Client: The target is the SRPBCC domain-containing protein from Galactobacter valiniphilus: MVSTATCPDQITLSVTLSSTPERVWHALTTGRARWWSNMRFEPHAGAVLHETWVDHAGVTHESSGTVTLADPDRRLGFDWIDDGWEAPLTVEFVLTPATHGTQLFLVESGFSALADGARLHGEHRDGWMEHLGRLERAAAAAA

The starting nanobody is: DVQLVESGGGLVQPGGSLRLSCAASESIAGFPFMAWYRQGPGEQRELVAVISSIEYTYYADSVKGRFTISRDNAKNMVYLLMSNLRPEDTAVYYCNRVNEEPWGQGTQVTVSS

Backbone model:
């Protein structure tokens, strides 16, 4: 018997950061080149987003998208699409003050519309965990 | 603009329980996060618990194991079940979409012997 696996539509993650929401916002936006240099966008709604990466064969690939919201120190959202995706994915970062820093929540949605959504969900979850670690270090270093 | 109305607060003895309710004026099914915050006397408002649309939950260390957040999308309700209450849980409790203006009036919880 072969069953069709359903792809979870969302990734939800959270991390506790020791930096203030303002410093985390800076690291996500104007300071992003220090830890996520291949991602480029201006932090305002409607801005075009580009991310590049180079595969093992030396071929450059590009993701593109649009910033959907940018509420300083509180929320950053964008959609993005890569080669081979049938539809864009939506990302939102939410920042809220915590006792000695910031609690950051991340949601990425839309995997159920992608043919390869289950694999991408796993890869993106691992990637976000790695990126959030880099964000934490970048925000702390600016202190 | 969604309206969020908190209720269910009151006076309770240490070790007691309360369930707070948050009624939303429109569907919350599409909101990725709903949260409870609290503000004690002379303190800054602090995050207590968060629940995502897929029921991922987060709890502040001070309430973990004692409080349970839940949401009922069909009723447009968010709940906070508080157990084993302590005097330091005394605060005004607020429901919110996570750090988003405007804040509601809140509901007062007072834990006193």
């Amino acid at each position: 018997m072969v069953s069709t696996a359903t792809c979870p539509d969302q990734i939800t993650l959270s991390v506790t950061l020791s930096s203030t929401p303002e410093r985390v916002w800076h690291a996500l936006t104007t300071g992003r080149a220090r830890w996520w240099s291949n991602m480029r966008f201006e932090p305002h709604a409607g801005a075009v987003l580009h991310e590049t990466w180079v595969d093992h064969a030396g071929v450059t690939h590009e993701s593109s998208g649009t910033v959907t919201l940018a509420d300083p120190d509180r929320r950053l959202g964008f959609d993005w699409i890569d080669d081979g995706w049938e539809a864009p994915l939506t990302v939102e970062f939410v920042l809220t003050p915590a006792t000695h820093g910031t609690q950051l929540f991340l949601v990425e949605s839309g995997f159920s519309a992608l043919a390869d959504g289950a694999r991408l969900h796993g890869e993106h979850r691992d990637g976000w965990m790695e990126h959030l670690g880099r964000l934490e270090r970048a925000a702390a270093a600016a202190a | 603009d969604v309206q969020l109305v908190e209720s269910g607060g009151g006076l309770v003895q240490p070790g007691g329980s309360l369930r707070l309710s948050c009624a939303a004026s429109e569907s919350i099914a599409g909101f990725p996060f709903m949260a409870w915050y609290r503000q004690g006397p002379g303190e800054q408002r602090e995050l207590v618990a968060v629940i995502s649309s897929i029921e991922y939950t987060y709890y502040a260390d001070s309430v973990k194991g004692r409080f349970t957040i839940s949401r009922d999308n069909a009723k447009n309700m968010v709940y906070l079940l508080m157990s084993n209450l302590r005097p330091e849980d005394t605060a005004v409790y607020y429901c919110n979409r996570v750090n988003e203006e405007p804040w509601g009036q809140g509901t007062q919880v007072t834990v006193s012997s």

Consultant: Every structure and outcome here is a computer prediction, with no lab measurement behind it.

Client: Numbering sequentially along each chain, what do F33Y and R97H do to the binder's affinity?

Consultant: They sharply lower predicted affinity. In the parent, CDR1's Phe33 rests against the target's Thr12, Val94, Phe105 and Val107, while CDR3's Arg97 makes a backbone hydrogen bond to target Arg75. An added hydroxyl may suit that largely nonpolar patch poorly, but the mutant has no reliable pose to show it.

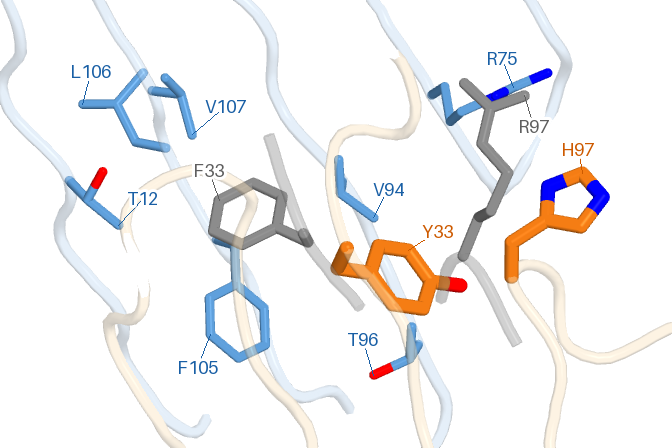
F33Y and R97H, with old side chains gray, new ones orange and target residues, including Arg75, Val94 and Phe105, blue. Throughout, dashed lines are the polar contacts of just the one model drawn; some don't hold up in repeat predictions, and the text doesn't count them.

Client: What are P32N and S52D likely to do to binding?

Consultant: Enhance it, the predictions say, so this mutant becomes the parent. Binder Pro32 only grazes the target's Glu92 and Val107, whereas Asn32 hydrogen-bonds to the first and packs against the second. In CDR2, Ser52 just brushes target Thr12, while Asp52 hydrogen-bonds to both it and nearby Gln10. Either or both may help by engaging underused polar partners.

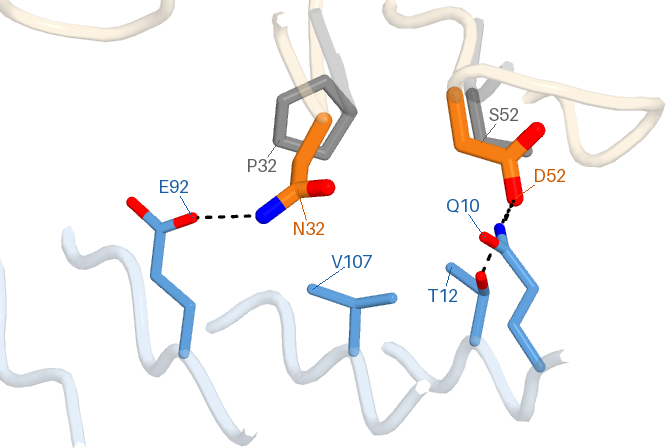
P32N and S52D beside target Gln10, Thr12, Glu92 and Val107.

Client: How would I54R and Y58S change engagement with the target?

Consultant: They greatly weaken modelled engagement. The parent's Ile54 leans on target Gln10, and its Tyr58 covers target Gln103 and Phe105, hydrogen-bonding to the glutamine. Serine probably cannot replace that ring, though arginine's bulk and charge could also matter.

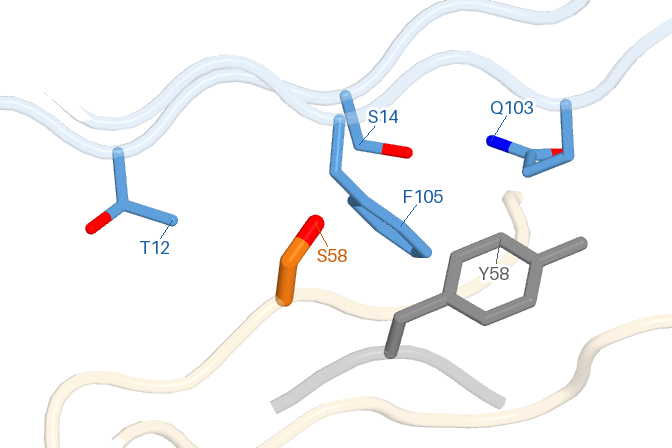
Y58S near target Gln103 and Phe105.

Client: Frankly, are F33N, D52N and N99I good or bad news?

Consultant: Bad news: predicted binding suffers badly. The binder trades its Phe33 ring for a small amide, loses Asp52's charge and gives up the Asn99 side chain that hydrogen-bonds to the backbone of target Leu95. Any of these could contribute.

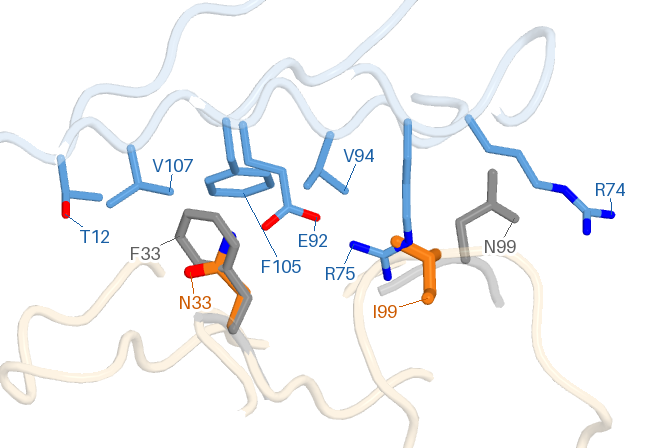
F33N and N99I overlaid on the parent's pose, with target Arg74, Val94 and Phe105.

Client: After I54N, Y58E and N99M, does the nanobody bind more or less avidly?

Consultant: Far less avidly, as modelled. Glutamate puts a charge where the binder's Tyr58 meets target Phe105, and methionine lacks the amide that binder Asn99 offers target Leu95. Both are plausible costs, although the mutant cannot be placed with confidence.

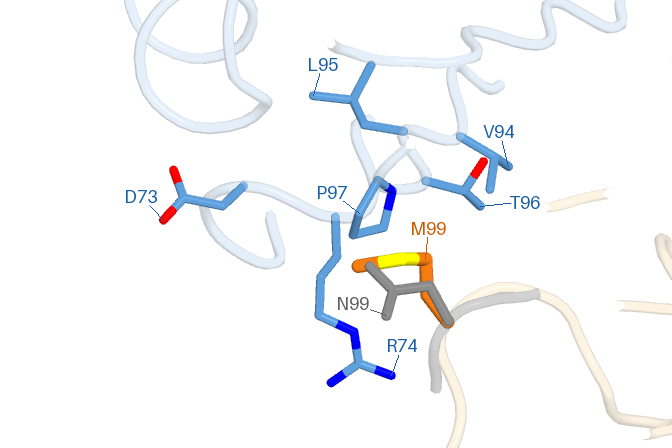
N99M near target Leu95, Thr96 and Pro97.

Client: What do F33S, Y56F and N99D do to affinity?

Consultant: They lower computed affinity steeply. The binder loses the Phe33 ring and the Tyr56 hydroxyl, the likely source of a hydrogen bond to target Ser14. Aspartate at 99 also cannot donate a side-chain hydrogen bond as asparagine can. These effects cannot be separated here.

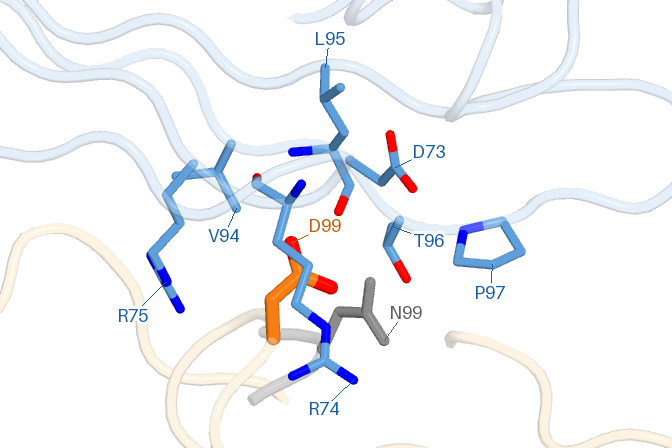
N99D overlaid on the parent's pose, near target Asp73, Leu95 and Thr96.

Client: What are Y58F and V98T likely to do?

Consultant: They are expected to diminish binding greatly. Y58F removes the hydroxyl available to target Gln103. V98T adds one where the binder's Val98 nestles against target Val94 and Thr96, and burying it may be costly.

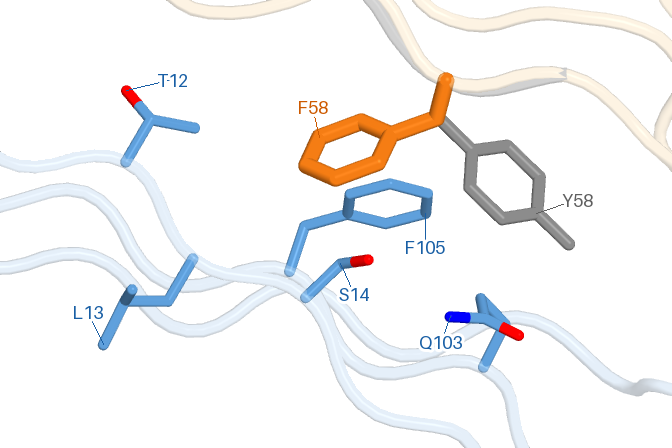
Y58F overlaid on the parent's pose, beside target Gln103 and Phe105.

Client: How would D52N, I54L and Y56H change engagement?

Consultant: Predicted engagement becomes much weaker. In the parent, these CDR2 positions meet the target's Gln10, Thr12 and Ser14, with Tyr56 also reaching target Phe105. The smaller, more polar histidine may cover that surface less well, but no dependable pose confirms this.

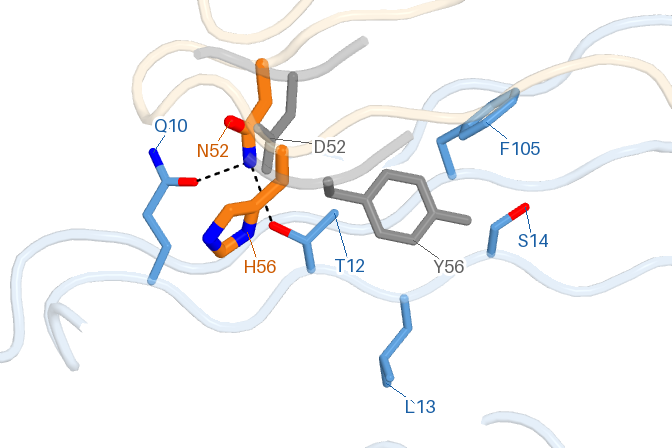
D52N and Y56H with target Gln10, Thr12, Ser14 and Phe105.

Client: Are F33V, R97L and E100D good or bad news for binding?

Consultant: Bad news, with a large predicted loss. Replacing binder Arg97 removes a positive charge close to target Arg75, and aspartate keeps the charge that binder Glu100 uses to pair with that arginine. Shrinking the binder's Phe33 is a reasonable suspect, though it is not isolated.

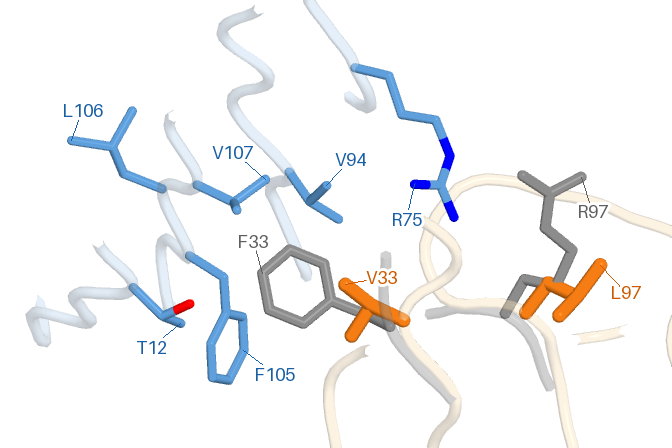
F33V and R97L overlaid on the parent's pose, near target Arg75, Val94 and Phe105.

Client: After D52E and S53A, is binding more or less avid?

Consultant: Less avid, by prediction. Binder Glu52 still touches target Thr12 but loses Asp52's hydrogen bonds to it and to Gln10. Binder Ala53 also drops serine's bond to that glutamine. The charge is unchanged, so hydrogen-bond geometry seems to matter here.

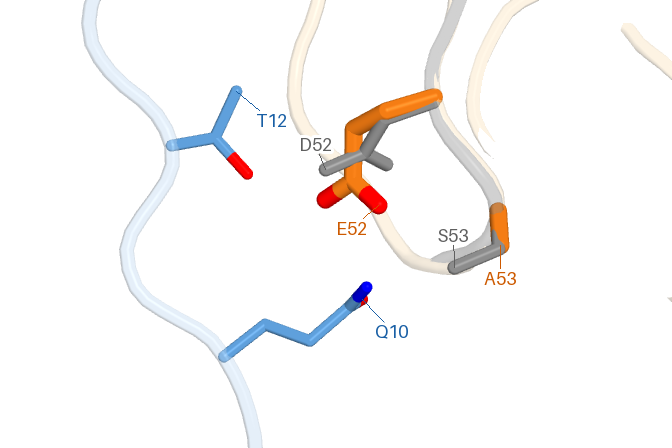
D52E and S53A beside target Gln10 and Thr12.

Client: What do N99D and E100G do to affinity?

Consultant: They cut predicted affinity severely. Glycine cannot form the binder's salt bridge to target Arg75 and may loosen CDR3, while aspartate may be a poor partner for the backbone of target Leu95. The parent still carries only P32N and S52D.

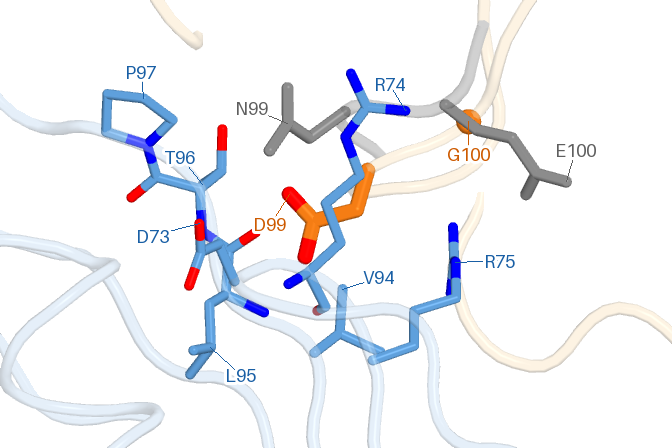
N99D and E100G overlaid on the parent's pose, with target Arg75, Leu95 and Thr96.

Client: What are I54V, Y58F and E100D likely to do?

Consultant: They are predicted to enhance binding, and this mutant becomes the parent. The binder's Val54 still meets target Gln10, and its Asp100 keeps the salt bridge to target Arg75. Its Phe58 lies against target Gln103 and Phe105 without the old hydrogen bond. These contacts don't explain the gain, but tolerance of Y58F here casts suspicion on V98T in the earlier pairing.

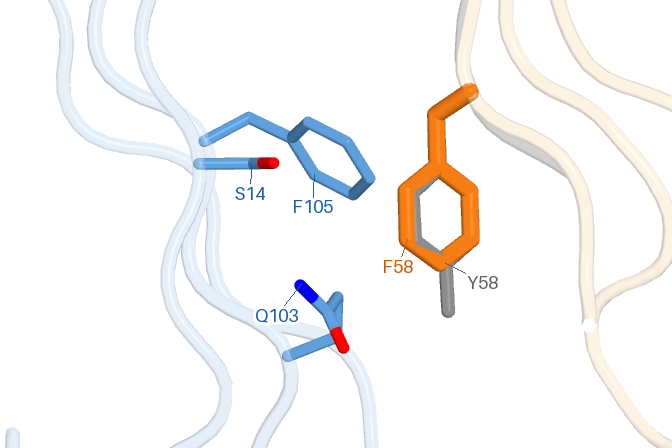
Y58F near target Ser14, Gln103 and Phe105.

Client: How would D52Y and D100G change engagement?

Consultant: They weaken it drastically in the model. The binder loses one carboxylate bonded to target Gln10 and Thr12 and another paired with target Arg75. Tyrosine may also be too bulky at 52.

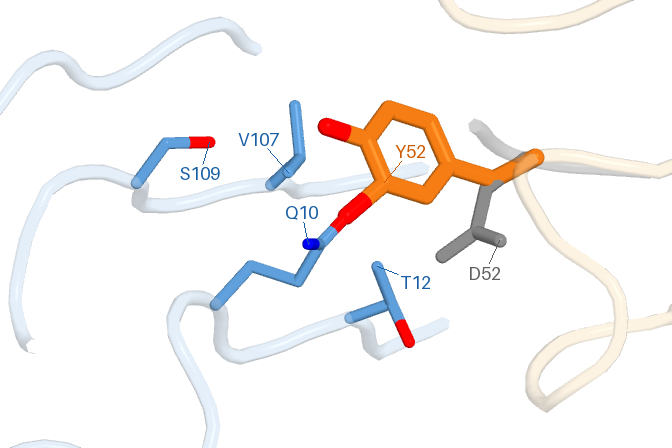
D52Y beside target Gln10, Thr12 and Val107.

Client: Are Y56H and F58Y good or bad news?

Consultant: Bad news: computed binding falls a long way. F58Y merely restores a residue that earlier parents carry, so histidine at 56 is the likelier cause, perhaps through poorer packing against target Thr12 and Phe105.

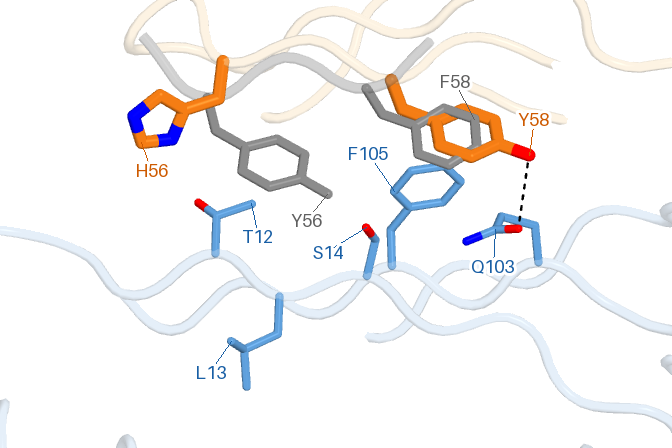
F58Y and Y56H with target Thr12, Ser14, Gln103 and Phe105.

Client: After S53N and Y56F, does the nanobody bind more or less avidly?

Consultant: More avidly, the prediction suggests, and both mutations are kept. Binder Phe56 trades the hydrogen bond to target Ser14 for packing against it, while still covering target Thr12 and Phe105. Binder Asn53 only skims target Gln10, where serine makes a hydrogen bond. Better ring packing may outweigh the lost bonds, but neither mutation can be credited alone.

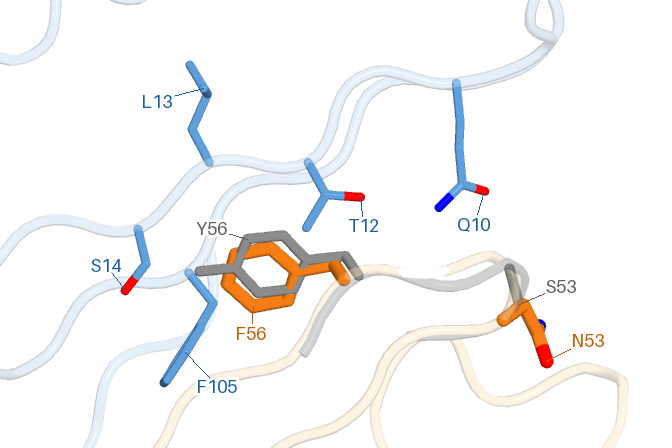
Y56F and S53N near target Gln10, Thr12, Ser14 and Phe105.

Client: Which design is best overall?

Consultant: That mutant, which carries P32N, S52D, S53N, I54V, Y56F, Y58F and E100D. It has a confidently modelled interface and is predicted to be far better than the start: DVQLVESGGGLVQPGGSLRLSCAASESIAGFNFMAWYRQGPGEQRELVAVIDNVEFTFYADSVKGRFTISRDNAKNMVYLLMSNLRPEDTAVYYCNRVNDEPWGQGTQVTVSS

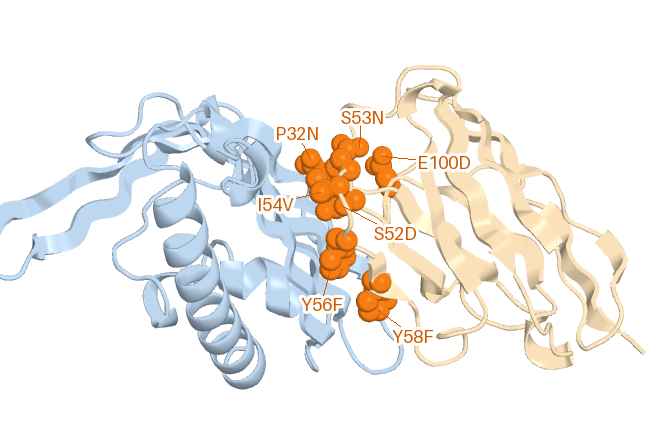
The final complex, with the target pale blue, the binder pale orange and side chains that differ from the start as orange spheres.

Client: So what does this target want from a binder?

Consultant: The predictions favor nonpolar cover for its strands. The binder's Phe33, Phe56 and Phe58 gather around target Phe105, helped by Leu47 and Val50 of the nanobody. Binder Val98 sits on target Val94 and Thr96, and binder Val54 on target Gln10.

Around that packing, they favor well-placed polar groups. Going from binder to target, Asn32 bonds to Glu92, Tyr37 to Thr96, Asp52 to Gln10 and Thr12, and Asn99 to the Leu95 backbone. Binder residues 97 and 98 make backbone hydrogen bonds to target Arg75, and the binder's Asp100 and Glu101 pair with the target's Arg75 and Arg74, respectively.

In the binder, they disfavor replacing Phe33, Asp52 or Asn99, removing the ring at 58, or using histidine at 56, threonine at 98 or glycine at 100. Each of those warnings comes from combined mutations, so none is established singly.